Side-chain replacements in a nanobody designed against a PF11213 family protein

The target was a PF11213 family protein from Bacillota, possibly a single domain of it.

Target sequence: MKELIIDRFEEGYVVCETPEGQFDALPRKNLPPEAEEGSVLLVQDDGTIMVDIDKTLRRRAANMYRLKNMLCKRKEQ

Starting nanobody, numbered sequentially rather than by an antibody scheme: QVQLVESGGGLVQAGGTLKLSCAASGSLSTFNPLAWYRQAPGKQRELVASIFSFGITEYADSVKGRFTISKDNAENTLYLRMNSLKPEDTAVYYCKAELVSRRGRTSYWGQGTQVTVSS

Predicted structure:
Amino acid sequence: MKELIIDRFEEGYVVCETPEGQFDALPRKNLPPEAEEGSVLLVQDDGTIMVDIDKTLRRRAANMYRLKNMLCKRKEQ
Amino acid sequence: QVQLVESGGGLVQAGGTLKLSCAASGSLSTFNPLAWYRQAPGKQRELVASIFSFGITEYADSVKGRFTISKDNAENTLYLRMNSLKPEDTAVYYCKAELVSRRGRTSYWGQGTQVTVSS
Repeated sequence: MKELIIDRFEEGYVVCETPEGQFDALPRKNLPPEAEEGSVLLVQDDGTIMVDIDKTLRRRAANMYRLKNMLCKRKEQ
Repeated sequence: QVQLVESGGGLVQAGGTLKLSCAASGSLSTFNPLAWYRQAPGKQRELVASIFSFGITEYADSVKGRFTISKDNAENTLYLRMNSLKPEDTAVYYCKAELVSRRGRTSYWGQGTQVTVSS
């Protein structure tokens, strides 16, 4: 099982980021209908693609917290 | 910049087999998707097959079951094995490699190789 994060949609495929920071593509027709930018995808051993909704939400919350800390550090300077 | 060079085309009788190769001047593992297109006389260039990560492939309906796309990252080569060839498969075949990134994509095309299938 492999994890990817959707960066953007292109014609015919979606561009994803790997945990290593590389970029990949997957066919759009293989995506579940709820997939959107920022979704965490799980690629099963049989090639099935699913959205990890819980991890998607946790990543969104973590990204908002990180941005909030960056803004607080700018104010302290 | 990357150069792509196709080979393996030629004249073959209907029912025959050909294996096309597309050699890349750089590391093939950085490109996703990789694809074969073809253009028959008087027609628009059409997608034949694509290969993505995780062994995911796509084929045009007209070639499913007859053609197989594959790649060899160690040899920096993309392949198209074509079985049960038909006269309607006659076309110039092109390989395409795409480099995707956070802000864009770049597409590279080979010069093409002629495949002619006689009845």

All structures and effects on binding were computed, and none was measured.

Mutant 1. The replacement was Asn32 to Ser, in the nanobody's CDR1. Asn32 had hydrogen-bonded to target Asp24 and the backbone of Ala25, and rested against Ala25. When serine was introduced, predicted binding improved. It kept the hydrogen bonds while giving up the packing, so a smaller polar group probably fitted more comfortably. This mutant became the parent sequence.

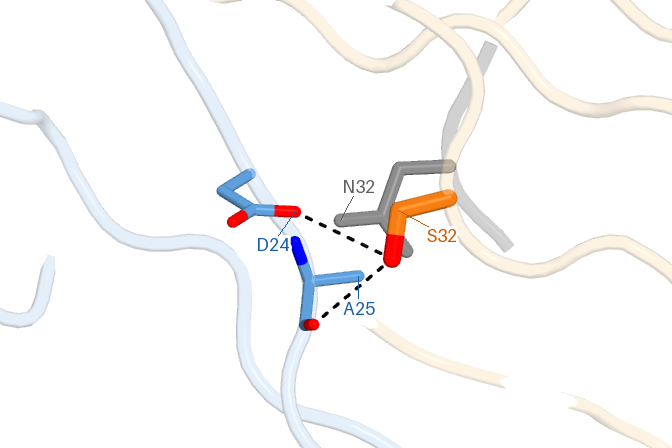
Asn32 to Ser beside target Asp24 and Ala25, with the old side chain gray, the new one orange and target residues blue. Each close-up shows one of several predicted models, with close polar atoms joined by dashes; some don't hold up in repeat predictions, and the text doesn't count them.

Mutant 2. The replacements were Phe54 to Thr, Ser101 to Gln, Arg102 to Lys and Arg105 to Asn. In CDR2, Phe54 had covered target Lys2, Leu4, Leu26 and Val43. In CDR3, residues 101 and 102 had made backbone hydrogen bonds to target Arg8; Arg102 had also formed salt bridges with Asp7 and Glu17 and lain against Phe23, and Arg105 had hydrogen-bonded to Tyr13. Modelled engagement was reduced relative to the parent sequence. Thr54 reached only Leu26 and Lys102 lost the salt bridges, which probably outweighed Asn105's new hydrogen bonds to target Arg8 and Glu10.

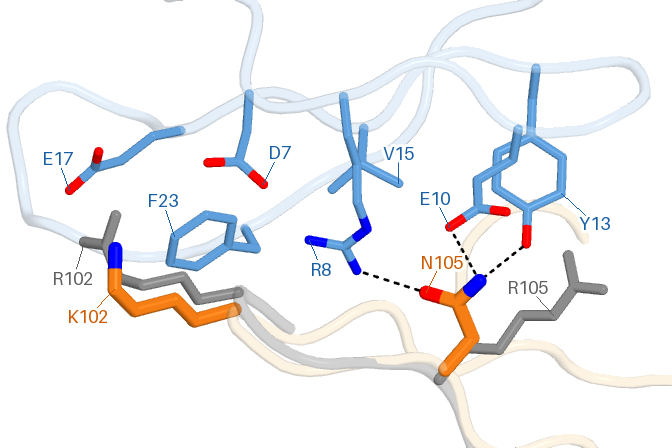
Arg102 to Lys and Arg105 to Asn, with target Asp7, Arg8, Glu10, Tyr13, Glu17 and Phe23.

Mutant 3. This combined Ser32 to Tyr, Phe52 to Tyr, Ser53 to Thr and Glu58 to Gln. Both serines had hydrogen-bonded to target Asp24, Phe52 had lain across Tyr13, Ala25, Leu26 and Pro27, and Glu58 had touched Pro27 and paired with Lys29. With these included, the nanobody was predicted to underperform the parent sequence. Tyr52 and Thr53 preserved the old contacts, but Tyr32 merely leaned on target Asp24 and Gln58 lacked the salt bridge. The lost polar interactions were plausible causes.

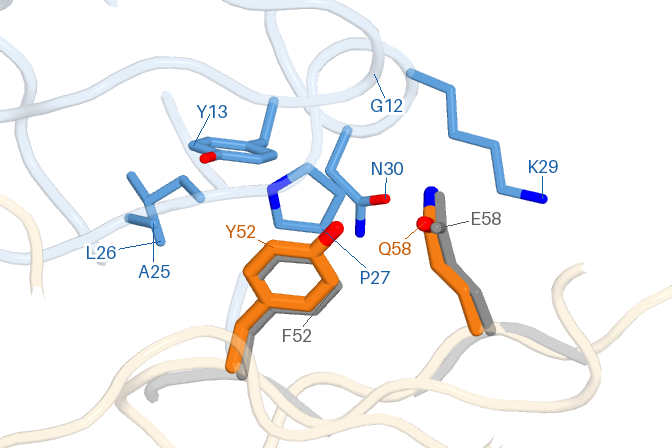
Phe52 to Tyr and Glu58 to Gln, with target Tyr13, Ala25, Leu26, Pro27 and Lys29.

Mutant 4. The replacements were Ser32 to Lys, Ser53 to Ala, Glu58 to Asp and Arg105 to Ala, at positions that had bonded to target Asp24 and Ala25, Asp24, Lys29 and Tyr13, respectively. Together they rendered the nanobody a weaker predicted binder. Lys32 traded serine's hydrogen bonds for a salt bridge to target Asp24, Ala53 gained a backbone hydrogen bond with Ala25, Asp58 still paired with Lys29, and Ala105 only grazed the target. The losses at 32 or 105 may have been responsible.

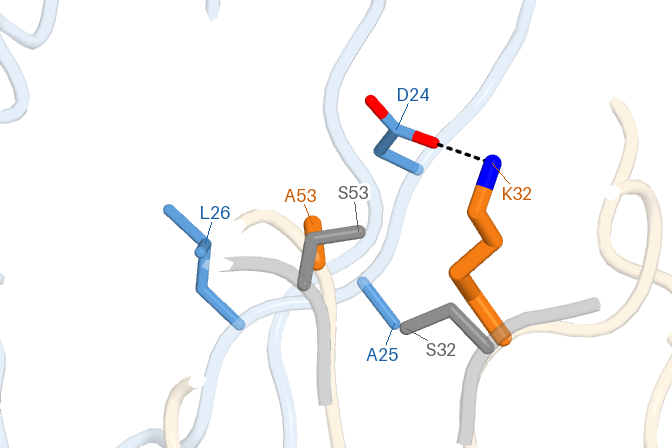
Ser32 to Lys and Ser53 to Ala, with target Asp24, Ala25 and Leu26.

Mutant 5. Ser53 to Ala was paired with Val100 to Leu. Ser53 had hydrogen-bonded to target Asp24, and Val100 had sat against Val15, Phe23 and Asp24. When these entered the parent sequence, computed binding improved. Ala53 nestled against target Asp24 and bonded to Ala25, backbone to backbone, while Leu100 exchanged Phe23 for Ala25. The nanobody's Ser32 also now pressed against Asp24. A closer fit along this target strand seemed likely, though neither replacement could be credited alone. Both were carried forward.

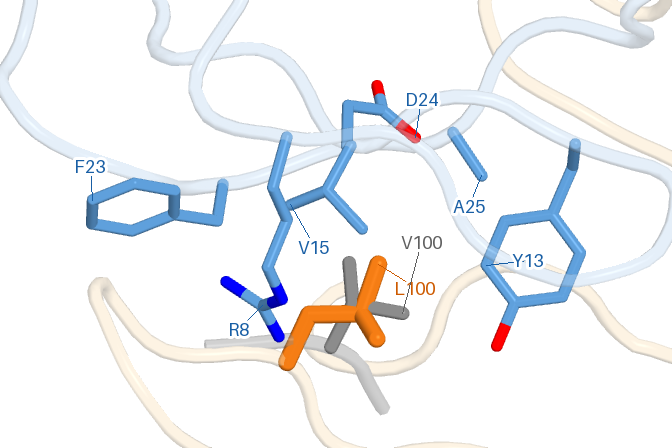
Val100 to Leu, with target Tyr13, Val15, Phe23, Asp24 and Ala25.

Mutant 6. This carried Ser32 to Ile, Phe52 to Met, Glu58 to Trp and Leu100 to Ile. The old residues had between them contacted target Tyr13, Val15, Lys29 and the stretch from Asp24 to Pro27. Predicted engagement fell sharply. The nanobody could not be placed reliably on the target, so there were no new contacts to interpret. Removing a hydroxyl and an aromatic ring while reshaping other contacts may have disturbed too much at once.

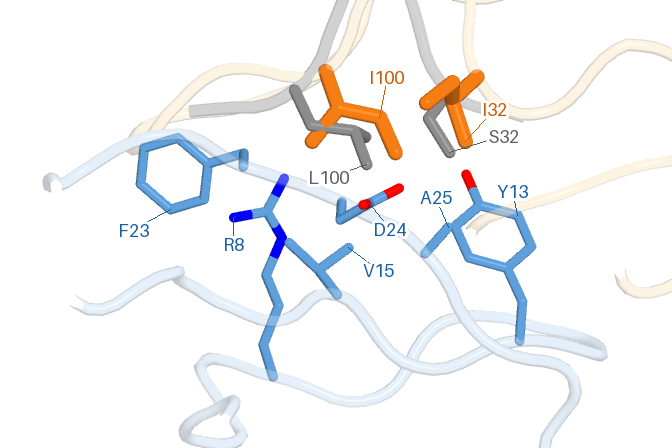
Leu100 to Ile and Ser32 to Ile, with target Tyr13, Val15, Phe23, Asp24 and Ala25.

Mutant 7. The replacements, all in CDR3, were Leu99 to Arg, Ser101 to Thr, Arg103 to Gly and Ser107 to Ala. Ser101 had bonded through its backbone to target Arg8, Arg103 had only brushed Arg8, and the others had made no lasting contact. With these included, the nanobody was expected to track the parent sequence closely. Thr101 kept the backbone bond and the rest remained peripheral, suggesting that these side chains mattered little. None was retained.

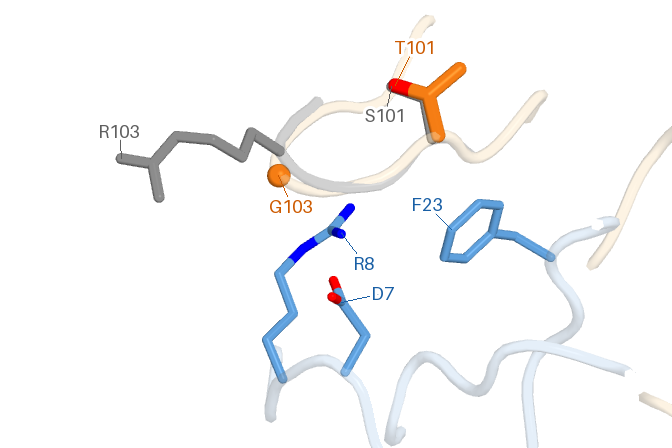
Ser101 to Thr and Arg103 to Gly, with target Asp7, Arg8 and Phe23.

Mutant 8. The sole replacement was Phe54 to Asp, at the ring that had covered target Lys2, Leu4, Leu26 and Val43. It made the nanobody less potent in predicted binding. Asp54 formed a salt bridge with target Lys2 but abandoned the hydrophobic residues, and the nanobody's Ser32 lost its hydrogen bond to Asp24. A charge pair was apparently poor compensation for uncovering a greasy patch.

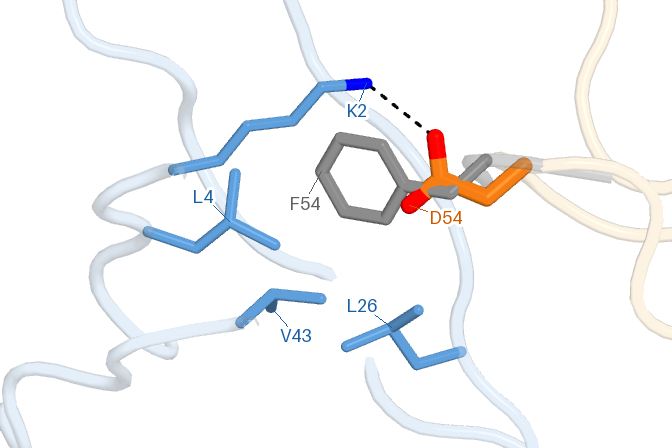
Phe54 to Asp, with target Lys2, Leu4, Leu26 and Val43.

Mutant 9. Ser101 to Asn altered a residue that had held target Arg8 through its backbone. When it was introduced, predicted binding held steady. Asn101 made the same bond, as one would expect of an interaction that does not use the side chain. The parent sequence stayed as it was.

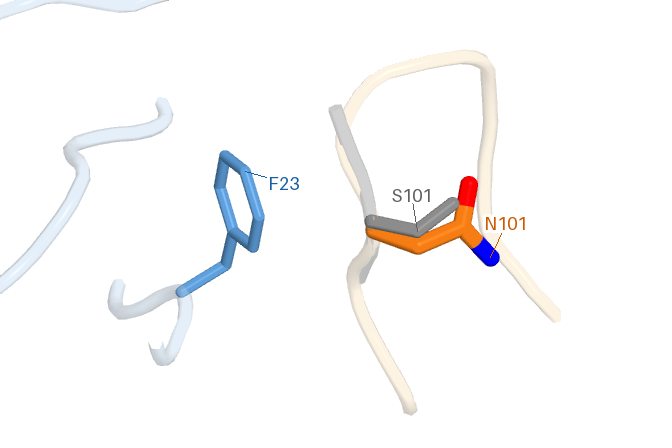
Ser101 to Asn near target Phe23.

Mutant 10. This combined Phe31 to Leu, Ser101 to Thr, Gly104 to Ser and Arg105 to Ile. Phe31 had made no persistent contact, residues 101 and 104 had made backbone bonds to target Arg8, and Arg105 had paired with Glu10 and hydrogen-bonded to Tyr13. Modelled engagement improved, and this became the parent sequence. The backbone bonds survived, Leu31 stayed out of the interface, and Ile105 simply rested against target Glu10. The contacts did not explain the gain, but Arg105's polar interactions were evidently dispensable here.

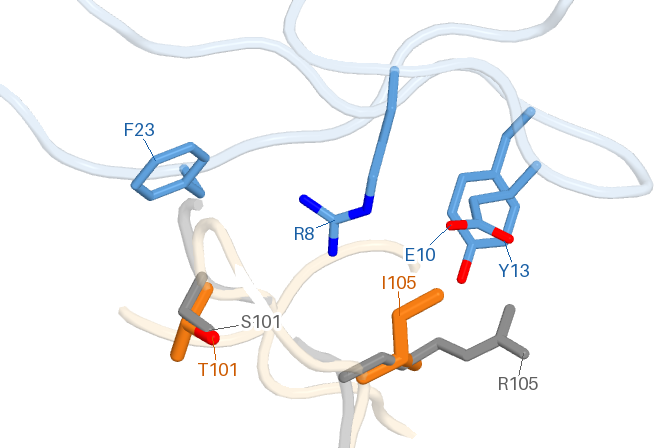
Arg105 to Ile and Ser101 to Thr, with target Arg8, Glu10, Tyr13 and Phe23.

Mutant 11. Pro33 to Val changed a CDR1 residue that had sat against target Tyr13 and Ala25. With valine included, the nanobody was predicted to bind less well than the parent sequence. Val33 kept only Tyr13, and neighboring Ser32 slipped from its hydrogen bonds with target Asp24 and Ala25 to the backbone of Phe23. Proline's rigid ring had probably held the serine in register.

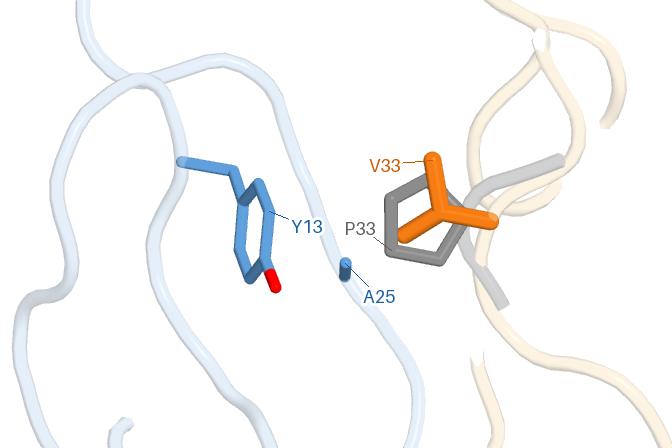
Pro33 to Val, with target Tyr13 and Ala25.

Mutant 12. The replacements were Ser32 to Leu and Glu58 to Tyr. Ser32 had hydrogen-bonded to target Asp24 and Ala25, whereas Glu58 by now touched only Pro27. The pair rendered the nanobody a much weaker predicted binder. Leu32 scarcely met the target, and Tyr58 shifted onto target Lys29. Losing the serine's hydrogen bonds was the likelier cause, although the tyrosine may have contributed.

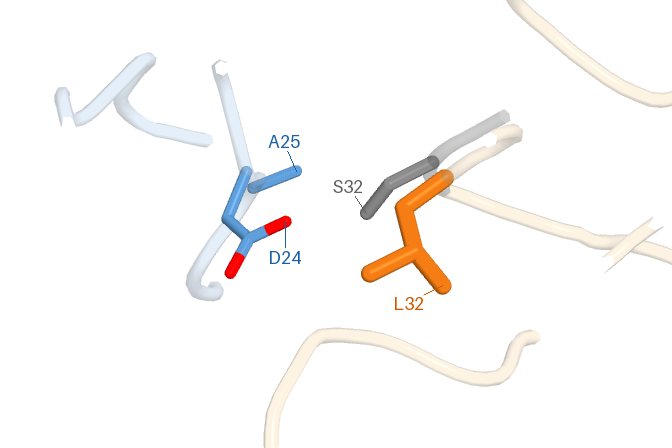
Ser32 to Leu, with target Asp24 and Ala25.

Mutant 13. Pro33 to Gln was combined with Glu98 to Phe. Pro33 had contacted target Tyr13 and Ala25, and Glu98 had lain against Tyr13 and hydrogen-bonded to it. When these were introduced, computed binding declined steeply. Gln33 made only glancing contact and Phe98 nothing lasting. The nanobody's Ser32 slipped just as it had with Val33, again suggesting that proline organized the loop.

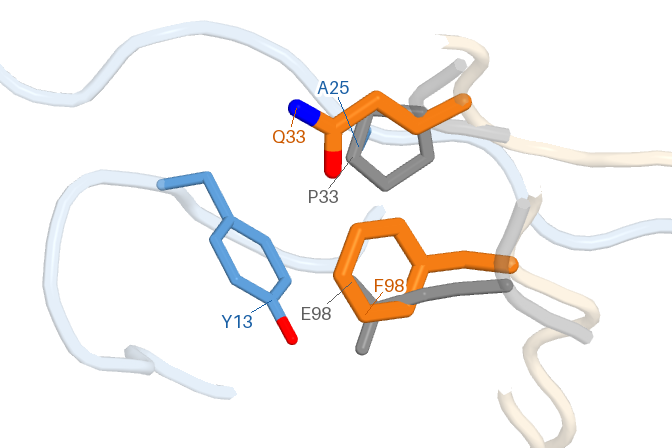
Pro33 to Gln and Glu98 to Phe, with target Tyr13 and Ala25.

Mutant 14. The replacements were Glu98 to Trp and Arg103 to Gln, at residues that had hydrogen-bonded to target Tyr13 and skimmed Arg8, respectively. Predicted engagement was comparable to that of the parent sequence, which was kept. Trp98 hardly reached Tyr13, and Gln103 had no stable contact. Glu98's hydrogen bond thus seemed expendable, pointing to the loss of proline as the larger problem in mutant 13.

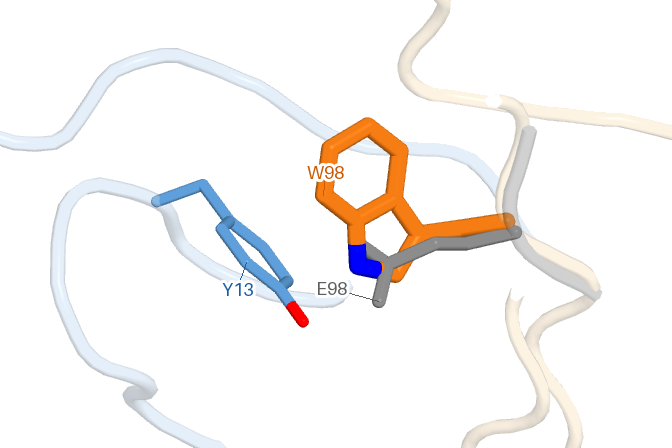
Glu98 to Trp beside target Tyr13.

Mutant 15. This carried Ala53 to Leu, Phe54 to Pro, Thr101 to Met and Arg102 to His. Ala53 had bonded to the backbone of target Ala25, Phe54 had covered Lys2, Leu4 and Val43, Thr101 had held Arg8, and Arg102 had paired with Asp7 and Glu17. With these included, the nanobody was expected to fall far short of the parent sequence. Leu53 lost the backbone bond, Pro54 left the hydrophobic patch, and His102 offered a hydrogen bond to target Asp7 in place of the salt bridges. Any of these could have hurt, whereas Met101 kept its backbone bond.

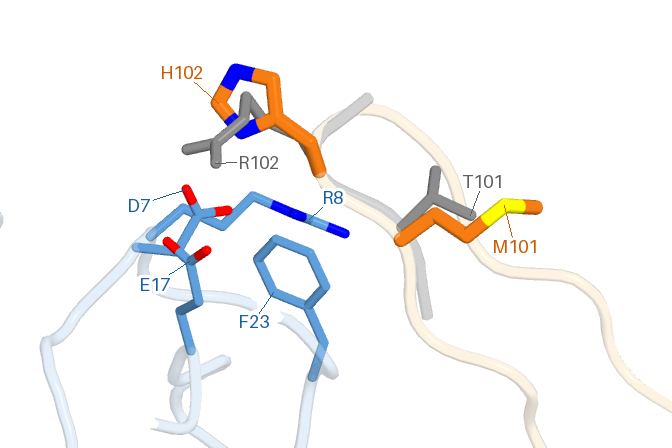
Arg102 to His and Thr101 to Met, with target Asp7, Arg8, Glu17 and Phe23.

Mutant 16. Leu100 to Phe was paired with Arg102 to Leu. Leu100 had rested on target Tyr13, Val15, Asp24 and Ala25, and Arg102 had engaged Asp7, Arg8, Glu17 and Phe23. The pair made the nanobody far less potent in modelled binding. Phe100 kept leucine's contacts and added target Phe23, but Leu102 retained only Phe23. Leaving the acidic residues without a partner and losing the backbone bond to Arg8 probably dominated, though crowding by Phe100 could not be excluded.

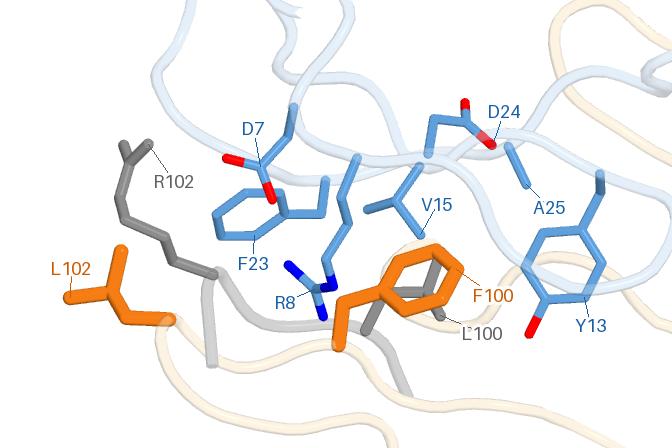
Leu100 to Phe and Arg102 to Leu, with target Asp7, Arg8, Tyr13, Val15, Phe23, Asp24 and Ala25.

Mutant 17. Glu58 to Asp shortened a side chain that had touched target Pro27. When it was introduced alone, predicted binding was essentially unchanged. Asp58 moved to target Lys29 and formed a salt bridge, which may have been too exposed to solvent to add much. It was not retained.

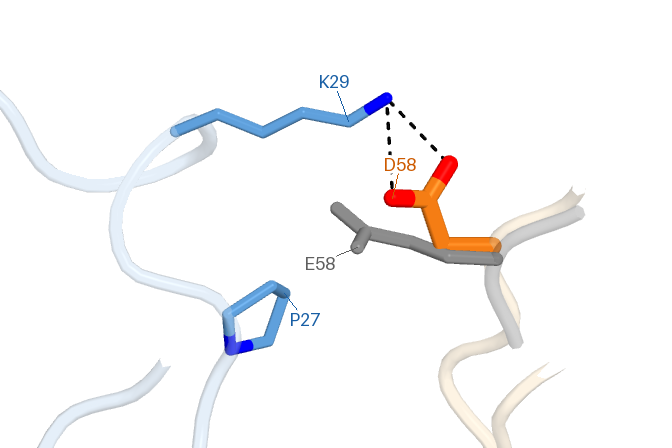
Glu58 to Asp, with target Pro27 and Lys29.

Mutant 18. Glu58 to Asp was combined with Thr101 to Ser, at residues that had contacted target Pro27 and Arg8, respectively. Computed engagement was similar to that of the parent sequence, which again stood. Asp58 paired with target Lys29 and Ser101 preserved the backbone bond, consistent with both positions tolerating conservative changes.

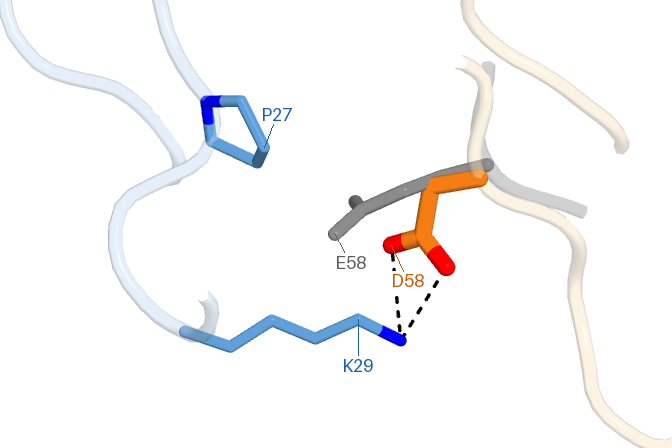
Glu58 to Asp beside target Pro27 and Lys29.

The best design was mutant 10, which carried Leu31, Ser32, Ala53, Leu100, Thr101, Ser104 and Ile105. Its interface was modelled with confidence, and its predicted binding was far better than that of the starting nanobody.

Final sequence: QVQLVESGGGLVQAGGTLKLSCAASGSLSTLSPLAWYRQAPGKQRELVASIFAFGITEYADSVKGRFTISKDNAENTLYLRMNSLKPEDTAVYYCKAELLTRRSITSYWGQGTQVTVSS

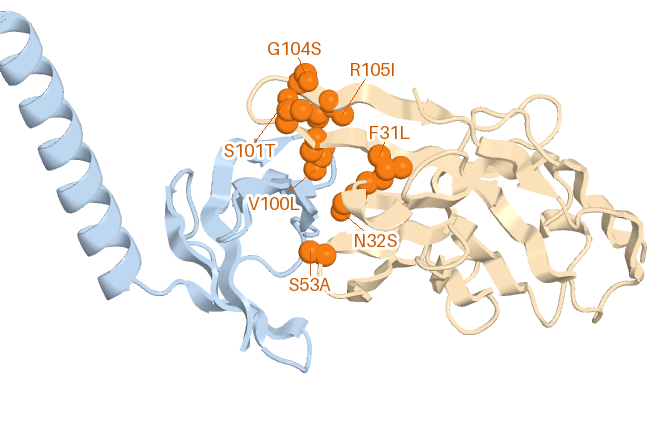
The final complex, with the target pale blue, the nanobody pale orange and side chains that differ from the start as orange spheres.

The predictions favored a close fit around target Asp24 and Ala25: a small hydrogen-bonding serine at nanobody position 32, proline at 33 to position it, and alanine at 53 together with leucine at 100. They favored phenylalanine at 54 over the target's Leu4 and Val43 patch, and arginine at 102 between its Asp7 and Glu17. Phe52 spanned target Tyr13 and Ala25 to Pro27 in every improved design, though it was never tested alone. Target Arg8 was held by the CDR3 backbone, leaving latitude in the side chain at 101, and positions 98 and 103 also appeared permissive.

The changes to avoid, judging by the predictions, were replacing Pro33 or putting a charge at 54 and, on the less direct evidence of combined replacements, placing larger residues at 32 or giving up Arg102. New salt bridges to target Lys2 or Lys29 brought no predicted gain; keeping the hydrophobic patch covered and the central hydrogen bonds in register appeared to matter more.